An aspartate at the end of a helix, beside a patch of alanines, marks the site on D-aminopeptidase addressed here by a 91-residue helical minibinder. All structures and binding outcomes are computational estimates, and none has been measured.

Target sequence: MTRTVVDYRLTCGILPAGAHNAITDVPGVRVGHCTLRNGDINTGVTAILPHGGNLFREKVMAASHVINGFGKTVGLTQVQELGTIETPILLTNTLSVGICATALIRDAIRLNPDIGRSTGTVNPLVGECNDGPLNDIQALAITEEHALAALADAHEGEVEQGNVGAGTGMSCFGFKGGIGSASRKITLAGERHLGVLVLSNFGKAGDLTLPDGRRPDPRQPDQPERGSIMVVLATDVPLEHRQLERVARRAGAGIARLGSFWGHGSGDIAIAFSTGNLVDHHETRDLVPMVTLNEARIDLLFRAATEATQEAVLNSMLSADAFTGRAGSHRASLADWLRDQAERR

Starting binder: GAKEKYEEGMKILMRAFFYHSFLVKEPLYEALKKLYRDFKRGGEVDEEIKELQKEWNKAKEELSKEEKGRQFYEALLEFKEVYEKYKKEKN

Predicted starting complex, target first:
């Protein structure tokens, strides 16, 4: 699962990638997975940690953007109202959002035993996509143990992509979908990064358009769209809530470049955060200083978000092996399609 | 085979995280995390097991009074046994 856009000459745009071409190129950001693959169970949990410290005590500034709201993500109300994220982000299948939220609450209480006592309660953030075509989603196989294991697996550096973690049973444009990541280097008072991680489970077979203009078609039967995508964007550029929402909106441009029209049945949600300003849970100052980006420079971030989102989705499919899951349902590999096409020429 | 022992070992370590979530001992958690990550990657974890045992020993009088603490230590012993079988079958 190391096949990426570079190996196929499908890189997106003009900005240079970070060292790992991954969301973890943003300093301090960590990603981990827990994968369940056994018979008809083909699912998992993916964890994104904005930093390695106590997120309830030192929150990150954040925003979300609902591109199309046919989704079951929890935690967005407080993100939109208060502009912060105060737990790791977990991604999983649609019916496992509840158990993953419980695991995040348990983990937060472990580090902050005054939650719901001398201080307020915690807002867990869990995103989802429906892996039911390849996974027996009704088995409810995800437990708190799996969610806690994904958190424990989280590390800096390389990000596993494709058929891993939450991406295990996902389909994208009729091909195998999965976990993907990409990043861009940005020069703004030194070297900075914008990184993206996606859970790709969207798009209609036949609609995929590659950066070179090809239109891969897995020739799957036409089905009603029941897909989704979670787009997680991270940056170390200091941004505040409104600026982060503007950046999050560019996830829509990235997936549109691939052929998505944000279909009715697609839960397309972006979550953006910045590590450039930490928000202290126990802040006592009446007036809180903050560093924010000069808004005249924001197009650089918009370009990075668009390129990295487009590329992360391609990486999620290219890194994913062909897979046969629940009830014999099969999804071909985009990488295999590209290889087979080249050999026929 | 080695694959079955690997999967068994992974399940034991996942249970250990759950038991630890009731105990709240950060040095024990950090040792368990290192063991889990290194075992998941397929490495030899003899040193990680020793370090986890050391951290348990520092807190065992307190933790052994709790059911979750006893379950945690039982999981550590079970993992040691499965890991030795895994090493033999892996070659």
């Amino acid at each position: 699962m190391t096949r990426t856009v570079v190996d196929y000459r499908l890189t997106c745009g003009i900005l240079p990638a970070g060292a790992h071409n991954a969301i973890t190129d943003v300093p301090g950001v960590r990603v981990g997975h827990c994968t369940l693959r056994n018979g008809d169970i083909n699912t998992g949990v993916t964890a994104i940690l904005p930093h390695g410290g106590n997120l309830f005590r030192e929150k990150v500034m954040a925003a979300s953007h609902v591109i199309n709201g046919f989704g079951k993500t929890v935690g967005l109300t407080q993100v939109q109202e208060l502009g912060t994220i105060e737990t790791p982000i977990l991604l999983t299948n649609t019916l496992s959002v509840g158990i993953c939220a419980t695991a995040l609450i348990r983990d937060a209480i472990r580090l902050n035993p005054d939650i719901g006592r001398s201080t307020g309660t915690v807002n867990p953030l869990v995103g989802e996509c429906n892996d039911g075509p390849l996974n027996d989603i009704q088995a409810l196989a995800i437990t708190e143990e799996h969610a806690l294991a994904a958190l424990a697996d989280a590390h800096e550096g390389e990000v596993e992509q494709g058929n891993v973690g939450a991406g295990t049973g996902m389909s994208c444009f009729g091909f195998k979908g999965g976990i993907g990541s990409a990043s861009r280097k940005i020069t703004l008072a030194g070297e900075r990064h914008l990184g993206v991680l996606v859970l790709s489970n969207f798009g209609k077979a036949g609609d995929l358009t590659l950066p070179d203009g090809r239109r891969p078609d897995p020739r799957q039967p036409d089905q009603p769209e029941r897909g989704s995508i979670m787009v997680v964007l991270a940056t170390d550029v200091p941004l505040e809530h409104r600026q982060l929402e503007r950046v999050a909106r560019r996830a829509g441009a990235g997936i549109a470049r691939l052929g998505s029209f944000w279909g009715h049945g697609s839960g397309d949600i972006a979550i953006a955060f910045s590590t450039g300003n930490l928000v202290d849970h126990h802040e006592t100052r009446d007036l809180v200083p903050m560093v924010t980006l000069n808004e005249a420079r924001i197009d650089l971030l918009f370009r990075a978000a668009t390129e990295a989102t487009q590329e992360a989705v391609l990486n999620s499919m290219l890194s994913a092996d062909a897979f046969t899951g629940r009830a014999g349902s099969h999804r071909a590999s985009l990488a295999d399609w590209l290889r087979d096409q080249a050999e026929r020429r | 085979g080695a694959k079955e022992k690997y999967e068994e070992g992974m399940k034991i370590l996942m249970r250990a995280f759950f038991y630890h979530s009731f105990l709240v001992k950060e040095p024990l958690y950090e040792a368990l995390k290192k063991l889990y990550r290194d075992f998941k990657r397929g490495g030899e974890v003899d040193e990680e097991i020793k370090e986890l045992q050391k951290e348990w020993n520092k807190a065992k009088e307190e933790l052994s009074k709790e059911e979750k603490g006893r379950q945690f230590y039982e999981a550590l012993l079970e993992f040691k046994e499965v890991y030795e079988k895994y090493k033999k079958e892996k070659n």

That aspartate, target D153, pairs with binder K40. The binder's first helix lays M14, F17 and F18 along the target helix bearing E144, E145, A149 and A152, while its second helix reaches target R110 through E26 and Y29. Each variant is compared with the parent sequence, the best design up to that point.

F17L replaces a binder phenylalanine that rests on target A152. The mutation leaves a stronger predicted binder and enters the parent sequence. L17 contacts both A149 and A152, suggesting that a branched aliphatic chain fits this alanine surface better than a flat ring. Binder R37 also gains contact with target D153 and loses its hydrogen bond to the A154 backbone.

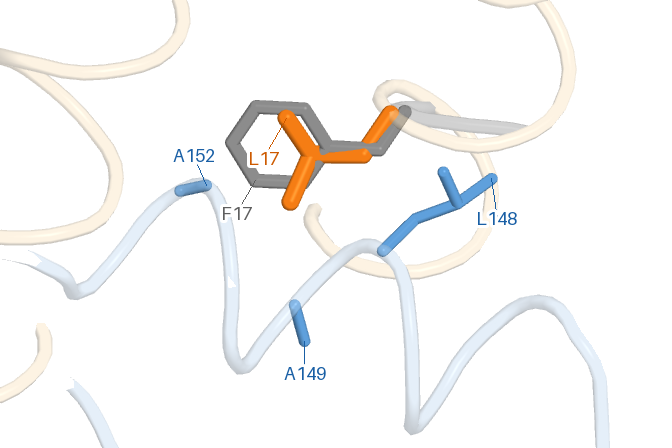
F17L near target L148, A149 and A152, with the old side chain gray, the new one orange and target residues blue. Each close-up shows one of several predicted models, with close polar atoms joined by dashes; the description keeps to bonds found in a majority of the models.

S21D/L23Q/K40T changes a serine lying against target R106, a leucine grazing R110, and the lysine that forms a salt bridge with D153 and a hydrogen bond to the target's H33 backbone. The predicted binding verdict is strongly unfavorable. No reliable complex emerges. Threonine cannot supply the lysine's charge or reach, but the three effects cannot be separated.

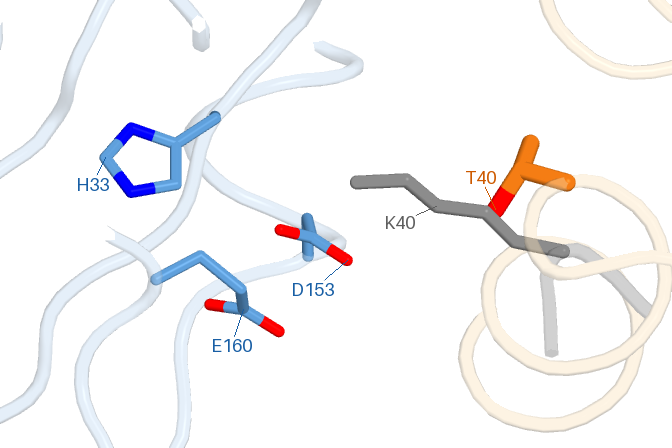
K40T with target H33, D153 and E160.

S21K alone alters the serine next to target R106. This sequence is predicted to bind much more loosely. K21 finds no lasting partner, binder F22 loses R106, and binder R41 picks up target H155 and the D153 backbone. A long cationic chain beside an arginine plausibly shifts the binder through crowding or repulsion.

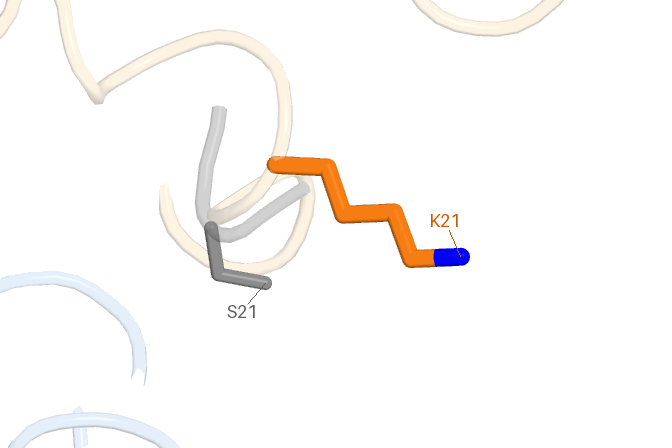
S21K, with the old binder laid onto the new pose and no target residue close enough to draw.

M14Y puts a ring in place of the methionine contacting target C34 and A149. The result is a weaker predicted binder. Y14 keeps both partners and adds H146, so the contacts do not explain the decline. The position may suit a flexible, nonpolar chain.

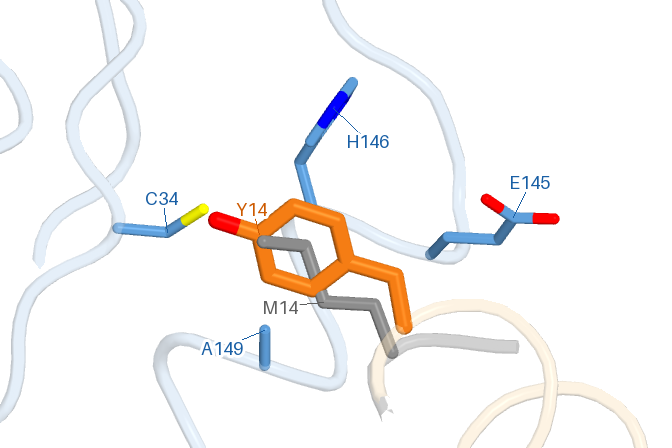
M14Y with target C34, E145, H146 and A149.

R15H/L23R/E26R replaces two residues that only brush target E145 and R110, respectively, and the glutamate that forms a salt bridge with R110. The computed verdict is strongly unfavorable, and the binder has no dependable placement. Removing an acid and adding two arginines near R110 probably turns attraction into repulsion, although no mutation is isolated.

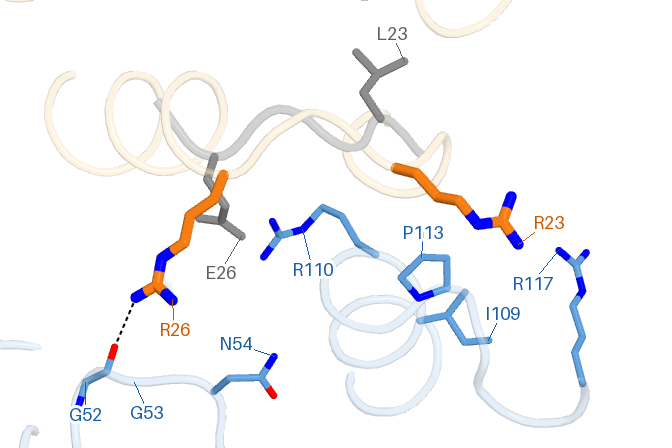
E26R and L23R with nearby target residues, including I109, R110, P113 and R117.

Y29W enlarges the aromatic side chain lying against target R110. The variant is expected to bind more loosely. W29 still contacts R110, leaving the cause unclear, though the larger ring may fit less comfortably.

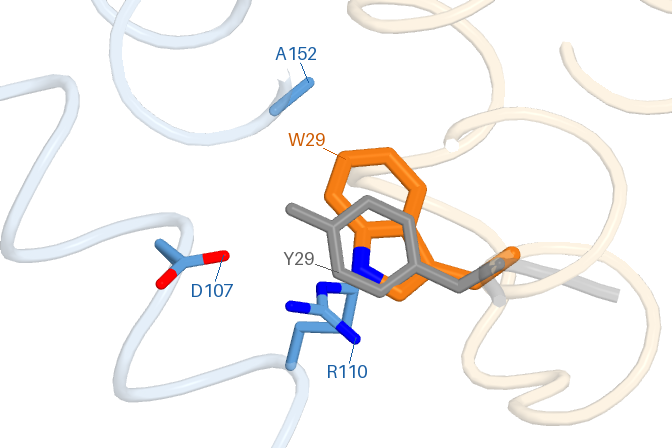
Y29W with target D107, R110 and A152.

V24A/Y29M/R41S changes a valine at the fringe of target R110, the tyrosine against that arginine, and an arginine hydrogen-bonded to target H155. It yields about as good a predicted binder, and the parent sequence is retained. A24 remains marginal, M29 maintains contact with R110, and S41 has no steady partner, while binder K33 comes near the like-charged R110. In this combination, neither the ring at 29 nor the H155 bond appears essential.

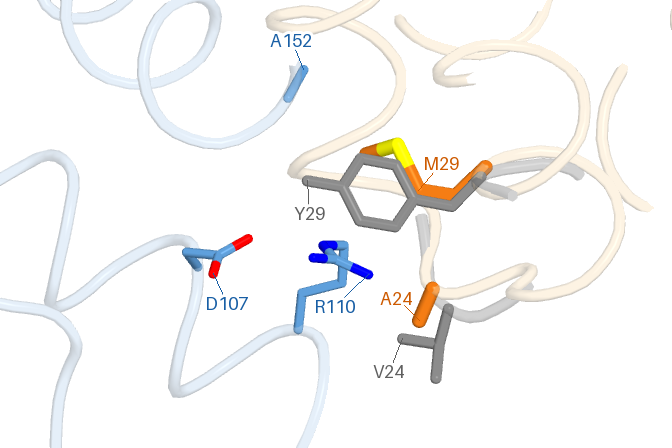
Y29M and V24A with target D107, R110 and A152.

L17V/F22M/K40V alters the leucine on target A149 and A152, the phenylalanine on R106, and the lysine joining H33 and D153. The modelled verdict is strongly unfavorable. V17 contacts target L148 instead of the alanines, M22 only skims R106, and V40 scarcely reaches D153. Binder R37 also trades its A152 backbone bond for contact with H155. All three mutated positions lose their former hold, so each may contribute.

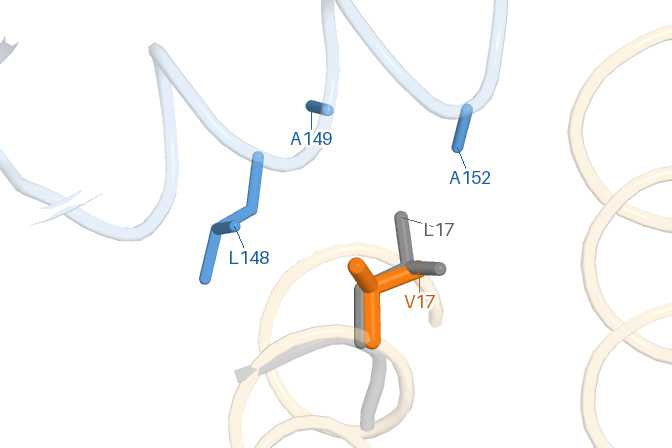
L17V with target L148, A149 and A152.

R15M/L17V/E26R changes the arginine brushing target E145, the leucine on the alanine patch, and the acidic partner of R110. Predicted binding is much looser, with no credible docked arrangement. Charge reversal opposite R110 and shortening at position 17 are both plausible causes, each having appeared in another poorly rated combination.

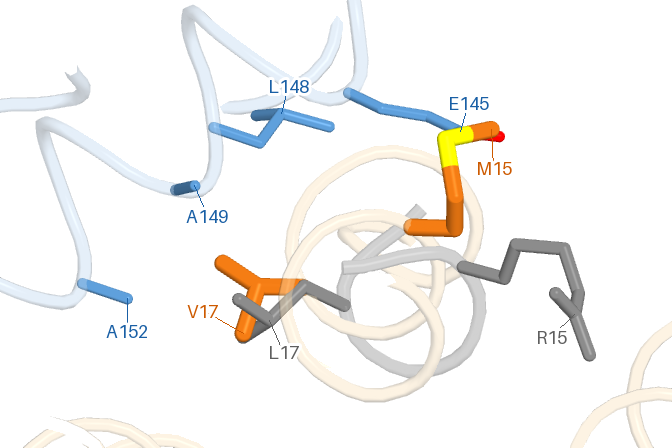
L17V and R15M, laid onto the earlier design's pose, with target E145, L148, A149 and A152.

H20V/R37Q/W56Y replaces a histidine at the edge of target R110, an arginine that contacts A152 and D153 and bonds to the A152 backbone, and a third-helix tryptophan without a steady target partner. The combination gives a stronger predicted binder and becomes the parent sequence. Q37 hydrogen-bonds to the backbones of both A152 and A154, while V20 stays peripheral and Y56 makes no lasting contact. A neutral amide may suit the exposed backbone where the target helix ends, but the gain belongs to the three mutations together.

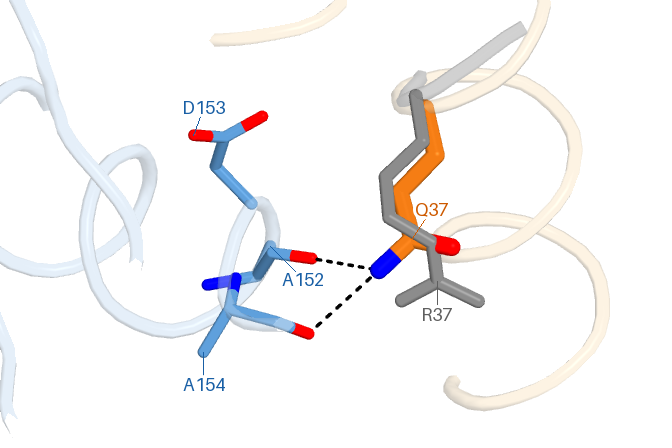
R37Q with target A152, D153 and A154.

F22H/Y29V/Q37N alters the rings against target R106 and R110 and shortens the glutamine bonded to A152 and A154. The predicted verdict is strongly unfavorable. H22 adds a hydrogen bond to R106 and V29 still meets R110, but N37 bonds only to A152. Binder Y36 and K40 lose their packing against D153, and binder K33 approaches R110. The shorter side chains may disturb the seating of the second helix.

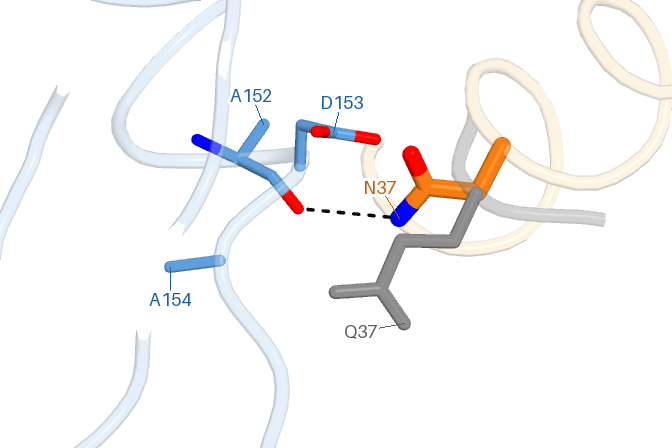
Q37N with target A152, D153 and A154.

M14Q/V20E/F22Y adds polarity to the methionine now on target H146 and A149, the valine near R110, and the phenylalanine on R106. This sequence binds more loosely in the prediction. Q14 retains only A149, E20 hardly reaches R110, and binder Y36 loses target A152. Y22 keeps its contact with R106 and adds a hydrogen bond, which apparently fails to offset the reduced nonpolar packing.

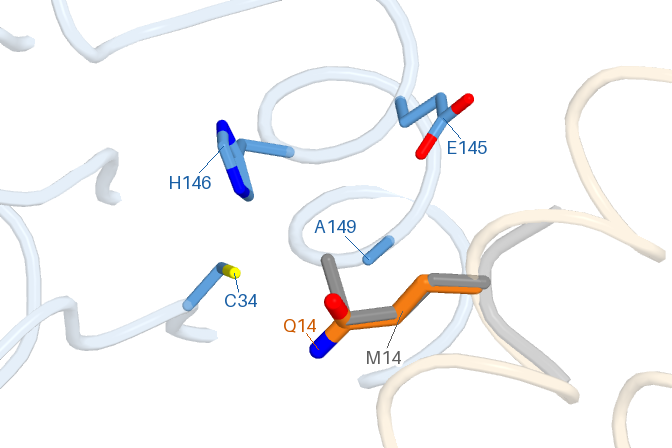
M14Q with target C34, E145, H146 and A149.

M14W/F22E/K40D changes the residues facing target H146 and A149, R106, and H33 and D153, respectively. It leaves a much weaker predicted binder with no well-defined complex. An aspartate opposite D153 should be repelled, and tryptophan may crowd the target helix, but their shares are unknown.

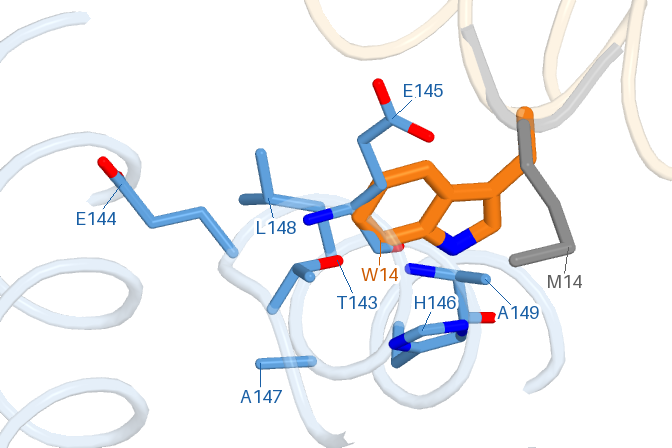
M14W, laid onto the earlier design's pose, with target residues T143 through A149.

K33D replaces a lysine resting on target A152. The computed verdict is strongly unfavorable, and no binding arrangement can be trusted. Aspartate lacks the long aliphatic stem that can cover the alanine, and it probably brings negative charge too near target D153.

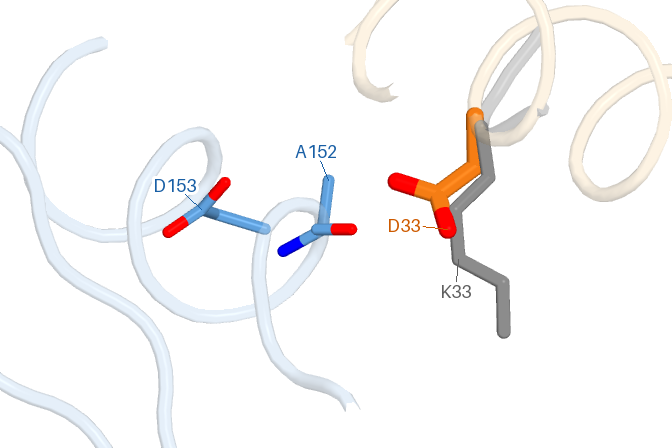
K33D, laid onto the earlier design's pose, with target A152 and D153.

K40L exchanges only the lysine that links target D153 and the H33 backbone. The sequence is predicted to bind much more loosely. L40 still lies against D153 but forms neither the salt bridge nor the hydrogen bond. The lysine's charged tip therefore appears important, consistent with the combinations carrying threonine, valine or aspartate here.

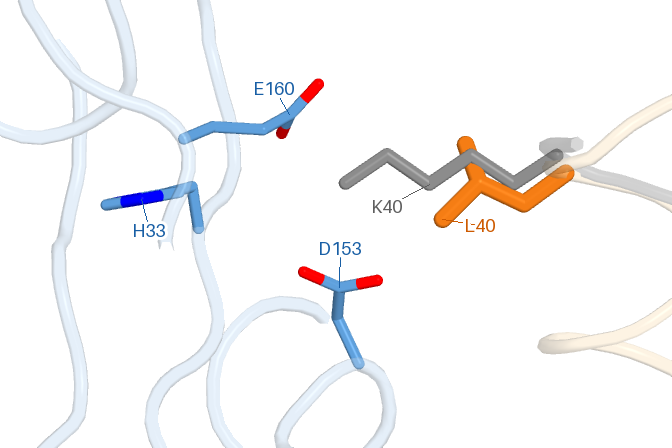
K40L with target H33, D153 and E160.

V24N changes a loop valine that now contacts target P113. It gives a roughly equal predicted binder and is not carried forward. N24 only grazes R110 and P113. Together with the earlier combination containing V24A, this suggests a tolerant position at the rim.

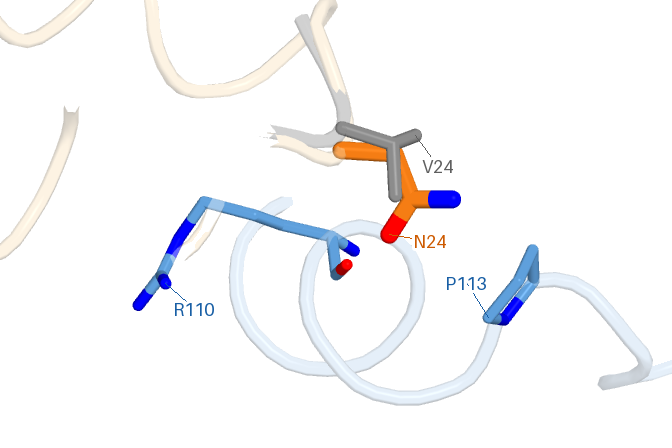
V24N with target R110 and P113.

The best design overall is F17L/H20V/R37Q/W56Y, predicted to bind far better than the starting sequence through a confidently modelled interface.

Final binder: GAKEKYEEGMKILMRALFYVSFLVKEPLYEALKKLYQDFKRGGEVDEEIKELQKEYNKAKEELSKEEKGRQFYEALLEFKEVYEKYKKEKN

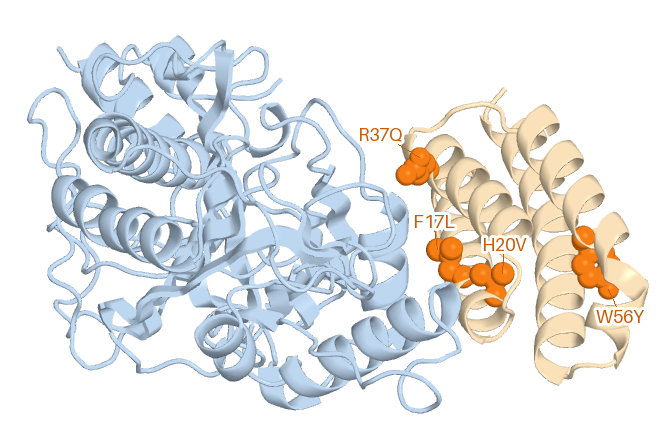
The final complex, with the target pale blue, the binder pale orange and side chains differing from the start as orange spheres.

The predictions favor a binder that covers the target's alanine patch with moderately sized nonpolar side chains and secures the polar groups around it. Leucine at binder position 17 and methionine at 14 suit target A149 and its neighbors, supported by the stem of K33 and by F18 and Y36, the last two never varied. At the end of that target helix, the favored residues are lysine at binder position 40, for D153 and the H33 backbone, and glutamine at 37, for the A152 and A154 backbones, although glutamine is tested only in combination.

Opposite target R106 and R110, the predictions favor binder S21, F22, an acidic E26 and Y29, with the evidence for 22 and 26 coming from combinations. Methionine may also serve at 29, and position 24 appears permissive. They argue against removing the lysine at 40, placing an acid at 33, adding positive charge near the target's arginines, or increasing bulk at 14 or 29.